# A nanobody against small nuclear ribonucleoprotein E

The nanobody covered a surface of small nuclear ribonucleoprotein E where a helix lies beside a group of strands, exposing hydrophobic side chains among charged ones.

Target sequence: MAYKGPAKVQKVMVQPINLIFRYLQNRSRVQVWIYENITTRIEGHIVGFDEYMNLVLDDAEEFNIKTKNRKELGRIMMKGDNITLIQSLDSTNSSG

Starting nanobody: QVKLQESGGGLVQPGGSLRLSCASSVPISSFNFLGWYRQAPGKQRELVAGILRGGTAGYADSVKGRFTISRDDAKNTVFLQMNSLTTEDTAVYYCNANRFAGSRFYEYWGQGTQVTVSS

The predicted pose of the binder on its target:
Amino acid sequence: MAYKGPAKVQKVMVQPINLIFRYLQNRSRVQVWIYENITTRIEGHIVGFDEYMNLVLDDAEEFNIKTKNRKELGRIMMKGDNITLIQSLDSTNSSG
Amino acid sequence: QVKLQESGGGLVQPGGSLRLSCASSVPISSFNFLGWYRQAPGKQRELVAGILRGGTAGYADSVKGRFTISRDDAKNTVFLQMNSLTTEDTAVYYCNANRFAGSRFYEYWGQGTQVTVSS
């Protein structure tokens, strides 16, 4: 049986679509985790998305968390089926 | 060529209502996202409301409960119903649409319609 997760009570839960909408509104830079890839992340600004969680990222970079290497990718599209997790990198930027 | 044309802007008193329309020259079912942005003088353009092809809508916190985005695919039109308007809602309102085609991303903008909330 494919993983489905428990149907627990979720009193304060942001639906994935609403979270992406907020990232678009806030012009957030995000880190995207790739299905079955524990070492490579994609970072970029969300500029578009659809109902299937396909994303368009601008100023995107590939980041290897083990080697710390970065590769500039420009504007890319990521298929929603390949996305495990999306996190904001800009939730509070006090160092700038 | 894709064209988006806004209408329904104007002058309204605080507490009043307006309904904005955005007519598309192509079927709106071809877009993955339809949205309304606004820009007040001296401010950045901000996303006010958006609606996906499947009908899921999202709103900026400043307009939740007052504004409603909707779509009518048969009329190739997206709407923004704006209720309980305040002077803070004064801005040019822009219709926005985008579409994925493979790895390509297409984005379209209307020319804007002015909304002025003033006594």

Both chains are numbered sequentially, without an antibody scheme. The target's helix presented I17, F21 and L24, and its strands V47, F49, V56 and M77, with acidic D50 and E51 alongside. All structures and binding effects were computed from models, not measured. Each variant was made from the best design so far, called the template.

## L52->D/R53->A/Y59->W/F105->I

The predicted outcome of these mutations was a large loss of binding. Binder L52 had rested against target I17, F49, D50 and E51, while R53 paired with E51. The variant could not be placed reliably, perhaps because it brought a carboxylate to an acidic edge.

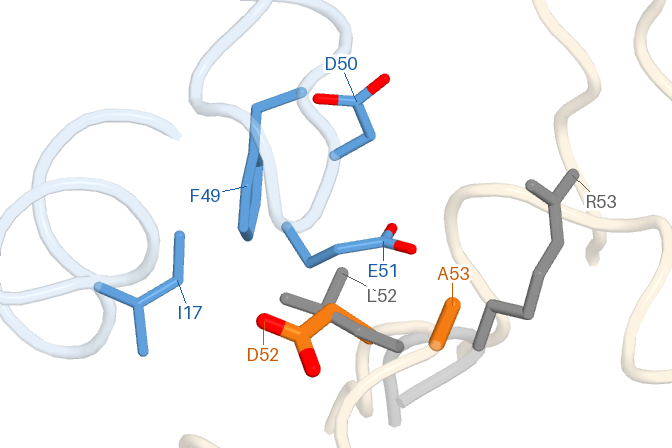
L52->D/R53->A is shown with target I17, F49, D50 and E51, with old side chains gray, new ones orange and target residues blue. The close-ups each come from a single predicted structure, whose polar contacts are dashed; the text counts only contacts that most of the models share.

## L52->I/N98->P/F100->Y/G102->D

Compared with this variant, the template held a large predicted advantage. Binder F100 had lain across the target's strands, touching F49, V56 and M77. No dependable pose emerged. Burying a hydroxyl may have been costly, or proline may have distorted CDR3.

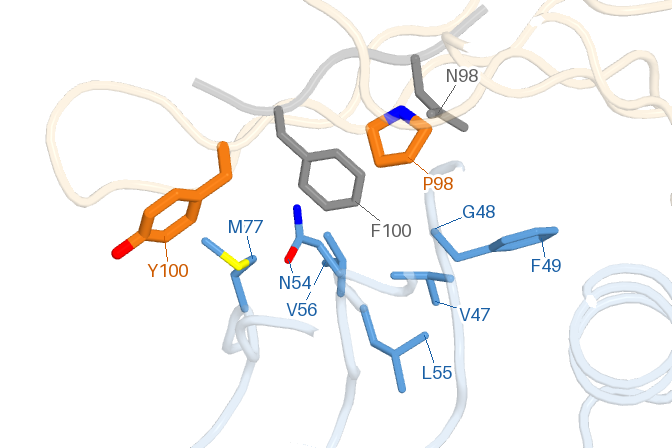
F100->Y/N98->P is shown with target F49, V56 and M77.

## N32->H/F33->I/A57->Y/Y59->W

With these mutations installed, the nanobody was predicted to be a far inferior binder. Its F33 had bridged target F21, L24 and F49. Isoleucine may have been too short to span them, although the uncertain model could not single out a cause.

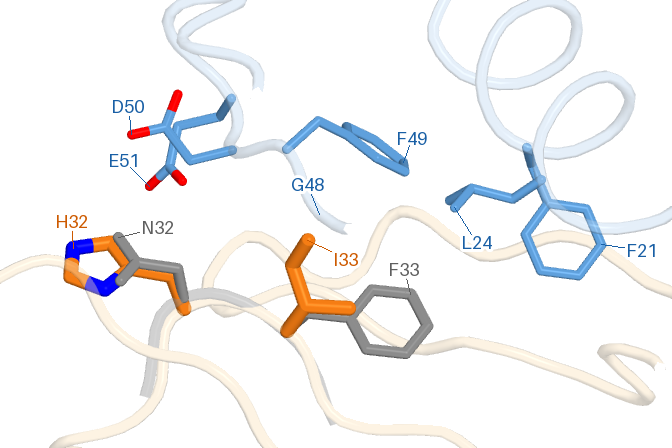
F33->I/N32->H is shown with target F21, L24, F49 and D50.

## F33->L/Y59->E/F100->Y/F105->N

Against the template, this variant likely lost on predicted binding. Binder F33, F100 and F105 had all covered nonpolar surface, the last at target V47, G48 and V56. Making them smaller or more polar plausibly weakened that cover, but the new contacts were unresolved.

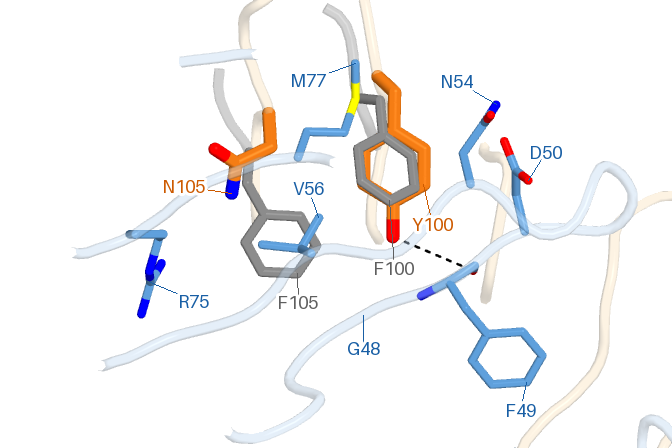
F100->Y/F105->N is shown with target G48, F49, V56 and M77.

## L52->I/R53->H/F105->Y/E107->S

For predicted binding, this combination was strongly detrimental. Binder L52 and R53 had met the target around E51, whereas E107 had no lasting partner. Even the conservative changes at 52 and 105 may have disturbed the fit, but there was no trustworthy pose to check.

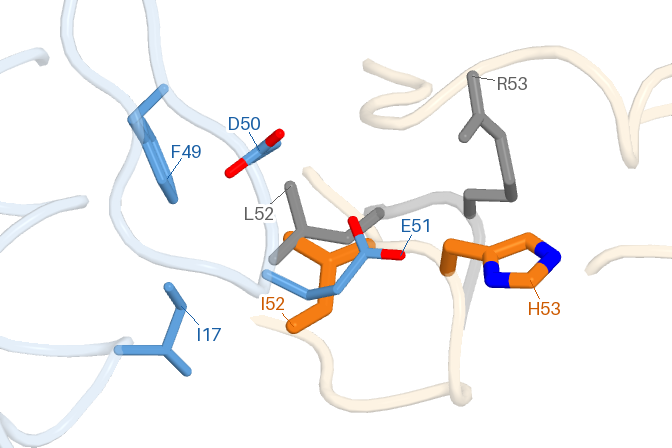
L52->I/R53->H is shown with target I17, F49, D50 and E51.

## N32->Y/L52->I/G54->F/T56->I

The computed outcome of this set was a steep loss of binding. Binder N32 had touched target D50, while G54 and T56 grazed target E51 and I17, respectively. The variant found no settled position, possibly because the new rings crowded the acidic edge.

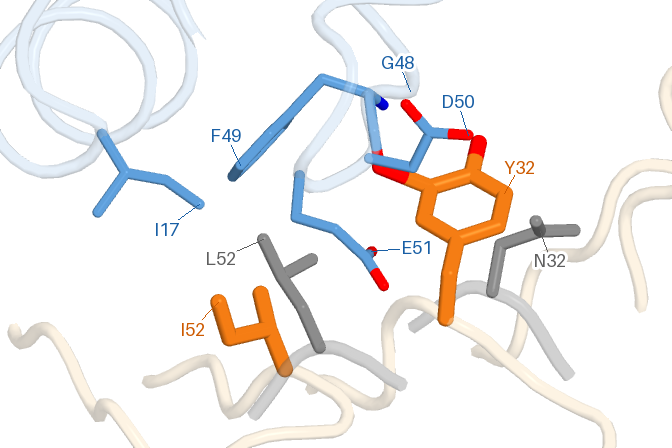
L52->I/N32->Y is shown with target I17, F49, D50 and E51.

## T56->Y/G58->I/F100->A/F105->M

Between this variant and the template, predicted binding heavily favored the template. Alanine removed the ring with which binder F100 had covered target F49, V56 and M77. Lost hydrophobic burial was a reasonable explanation, though the new arrangement remained uncertain.

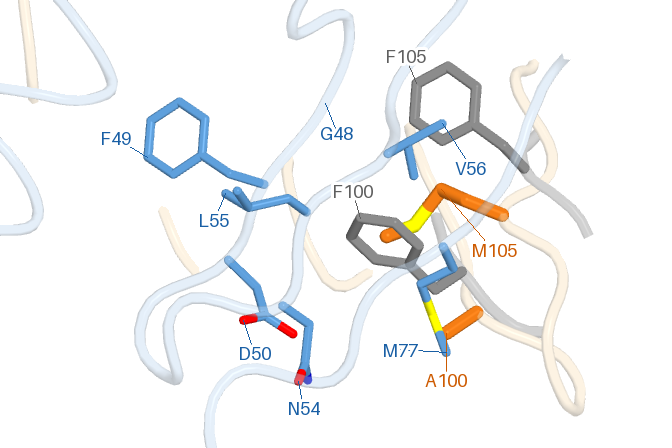
F100->A/F105->M is shown with target G48, F49, V56 and M77.

## G58->S/F100->H/S103->R/F105->E

Carrying these mutations, the nanobody was expected to be a much poorer binder. Its F100 and F105 had both leaned on target V56. No reliable complex was obtained, and the polar replacements probably gained too little on this surface to repay shedding their water.

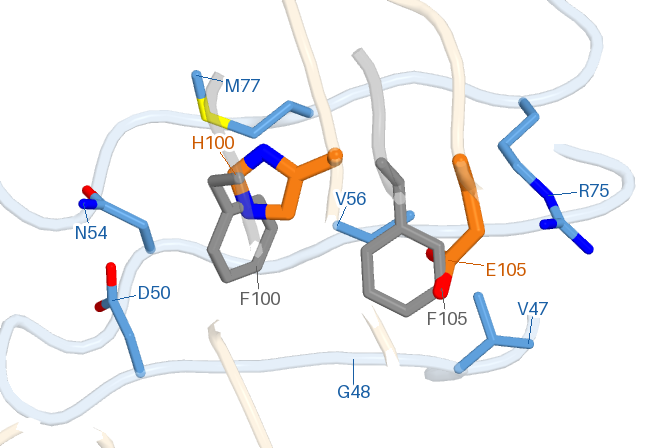
F100->H/F105->E is shown with target V47, V56 and M77.

## F33->V/L52->K/G54->N/G58->I

This variant likely lost to the template by a wide margin in modelled binding. Binder F33 and L52 had shared target F49. Although lysine might have suited the nearby acids, no clear pose resulted, suggesting that nonpolar fit mattered more.

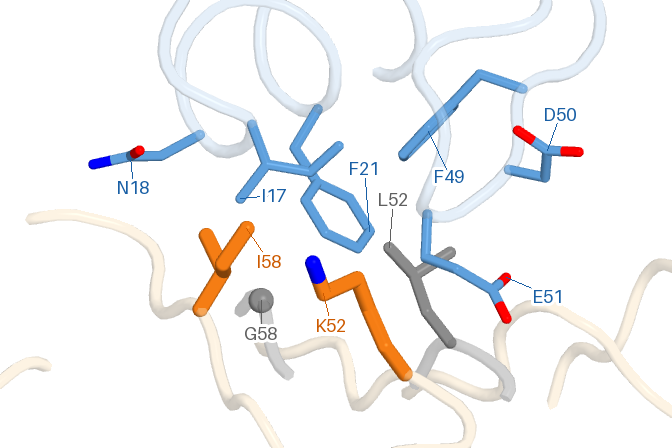
L52->K/G58->I is shown with target I17, F21, F49 and E51.

## N32->D/L52->H/R53->N/A57->F

These mutations were highly detrimental to predicted binding. Binder N32, L52 and R53 had together engaged target D50 and E51. The variant's contacts were undetermined, but aspartate beside target D50 may have been repelled, and histidine may have replaced leucine poorly.

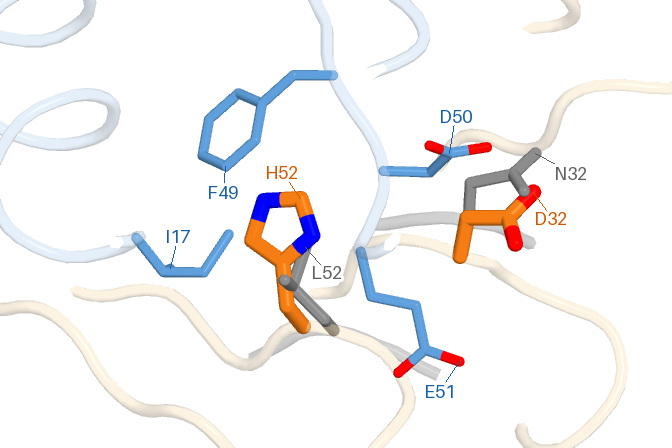
L52->H/N32->D is shown with target F49, D50 and E51.

## G50->K/F105->Y

The predicted result of this pair was a large loss of binding. Binder G50 had just reached target F21, and F105 had lain against the strands. Lysine may have lacked room where glycine fitted, but without a credible pose the added hydroxyl could not be cleared of blame.

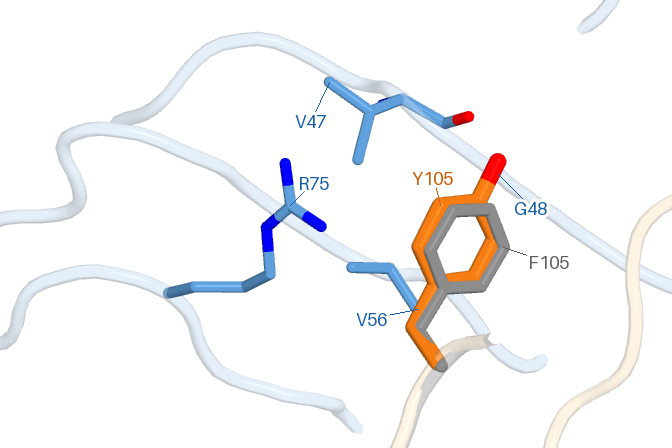
F105->Y is shown on the template's pose with target V47, G48, V56 and R75.

## R53->S/N98->K

Set against the template, this variant had the advantage in predicted binding. Binder S53 replaced the salt bridge to target E51 with a hydrogen bond, and the backbone of binder G54 also bonded to E51. Binder K98 reached target G48, where asparagine had made no stable contact. Either mutation could have supplied the gain, but the salt bridge was evidently dispensable. The variant became the template.

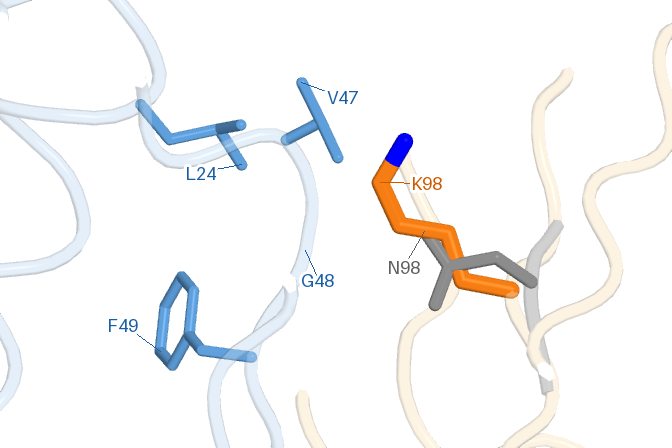
N98->K is shown with target L24, V47, G48 and F49.

## F31->I/N32->S/A101->R/S103->D

With this set installed, the nanobody was predicted to be a superior binder. Its positions 31 and 101 still had no steady partner, S32 touched target D50 more lightly, and D103 brushed target K79 as well as M77. In this comparison, binder F100 gained contact with target L55 while F105 lost target V47. These small shifts did not explain the improvement. All four mutations were carried forward.

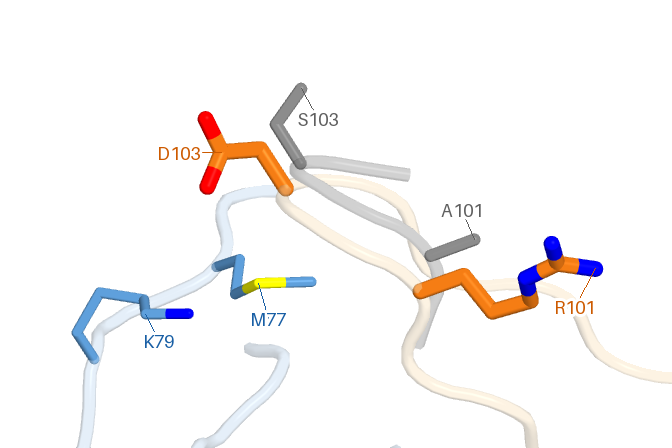
S103->D/A101->R is shown with target M77 and K79.

## G58->F/R99->K/F100->L/D103->I

Against the template, this variant likely won on predicted binding. Binder G58 had only skimmed target F21, whereas phenylalanine nestled against I17, N18, F21 and F49. Binder L100 gave up target G48 and L55 but kept F49, D50, N54, V56 and M77. Binder K99 remained unengaged, and I103 grazed target M77.

Elsewhere, backbone hydrogen bonds appeared between binder L47 and target Q25 and between binder Y59 and target R22, and binder K98 met target L24. Filling the space beside the helix was a plausible source of the gain, although no variant isolated it. This design became the template.

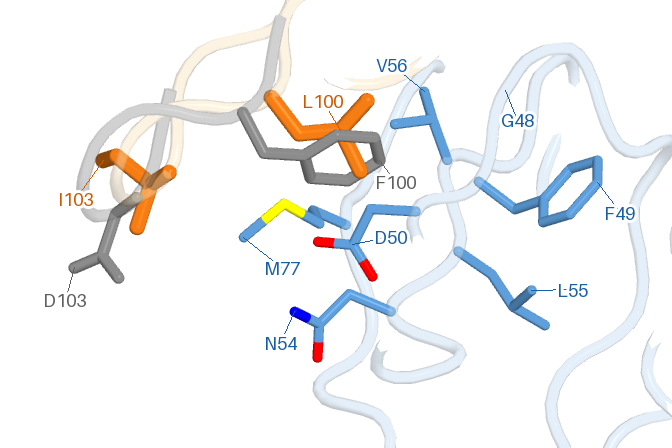
F100->L/D103->I is shown with target F49, L55, V56 and M77.

## G54->N/Y59->F

For predicted binding, this pair was neutral. Binder positions 54 and 59 kept their respective hydrogen bonds to target E51 and R22, presumably because backbone bonds can survive a change of side chain. The asparagine added contact with E51 to no evident benefit, and the template was retained.

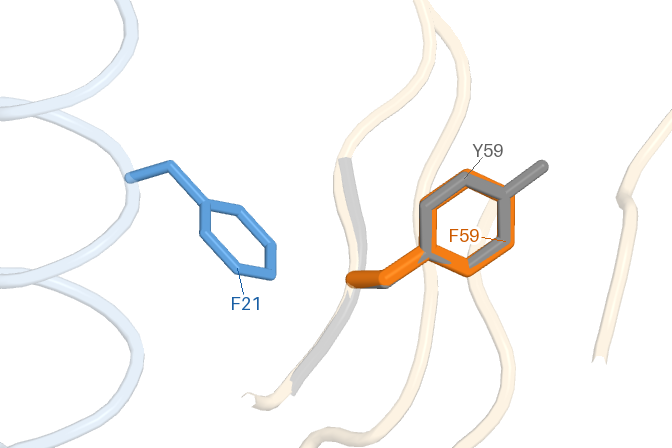
Y59->F is shown with target F21.

## G50->K/F58->L

The modelled outcome of these mutations was a severe loss of binding, with no dependable pose. Leucine removed the ring that binder F58 had set against the target's helix. Lysine at binder position 50 again accompanied a failure, consistent with crowding near target F21, though it was never tested alone.

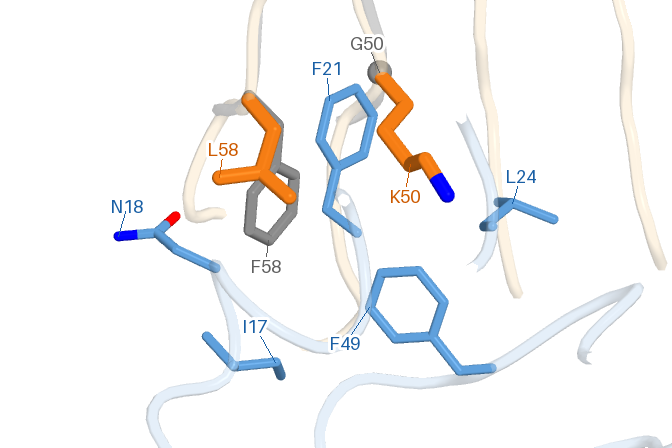
F58->L/G50->K is shown on the template's pose with target I17, N18, F21 and F49.

## F33->L/L52->Y/F58->Y/K98->I

Relative to this variant, the template had a large advantage in computed binding. Binder F33, L52 and F58 had surrounded target F49, while K98 hydrogen-bonded to the backbone of target V47. An isoleucine side chain could not make that bond, and the other changes may have upset the cluster, but the variant's placement was unresolved.

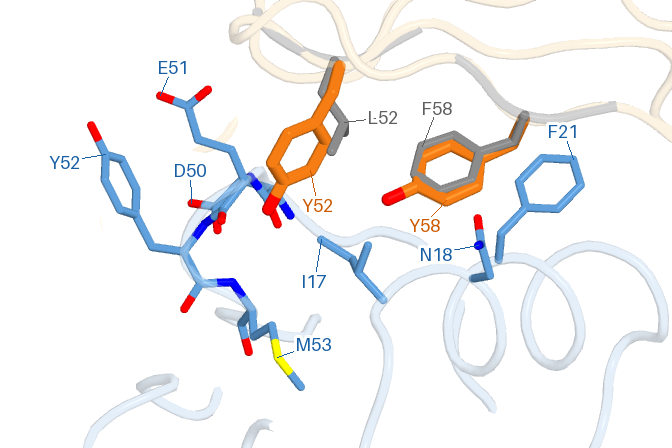
L52->Y/F58->Y is shown on the template's pose with target I17, F21, D50 and E51.

## The resulting design and the target's preferences

The best design was the template established by G58->F/R99->K/F100->L/D103->I, which also inherited F31->I/N32->S/R53->S/N98->K/A101->R. Its interface was modelled with confidence, and its predicted binding far surpassed that of the start.

Final nanobody: QVKLQESGGGLVQPGGSLRLSCASSVPISSISFLGWYRQAPGKQRELVAGILSGGTAFYADSVKGRFTISRDDAKNTVFLQMNSLTTEDTAVYYCNAKKLRGIRFYEYWGQGTQVTVSS

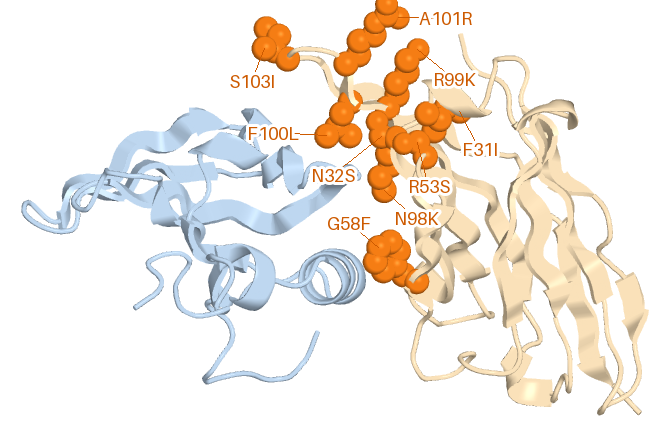
The whole final complex is shown with the target pale blue, the binder pale orange and side chains that differ from the start as orange spheres.

The predictions favored continuous hydrophobic cover across the target's helix and strands. Binder F33 and F58 set aromatic rings against target F21 and F49, flanked by binder L47 and L52. On the strands around target V56, the favored designs had leucine or phenylalanine at binder position 100 and phenylalanine at 105.

At the rim, the predictions favored polar partners: binder S53 and the G54 backbone for target E51, and a long lysine at 98 for the backbone of target V47. The framework also took part, with binder D61 forming a salt bridge to target R22 and binder R45 a backbone hydrogen bond to target R27.

They disfavored variants that shrank binder F33, replaced L52 or F105, put alanine or a more polar ring at 100, placed lysine at 50, or brought acids close to target D50 and E51. Because mutations always came in groups, each of these preferences remained an inference from combinations.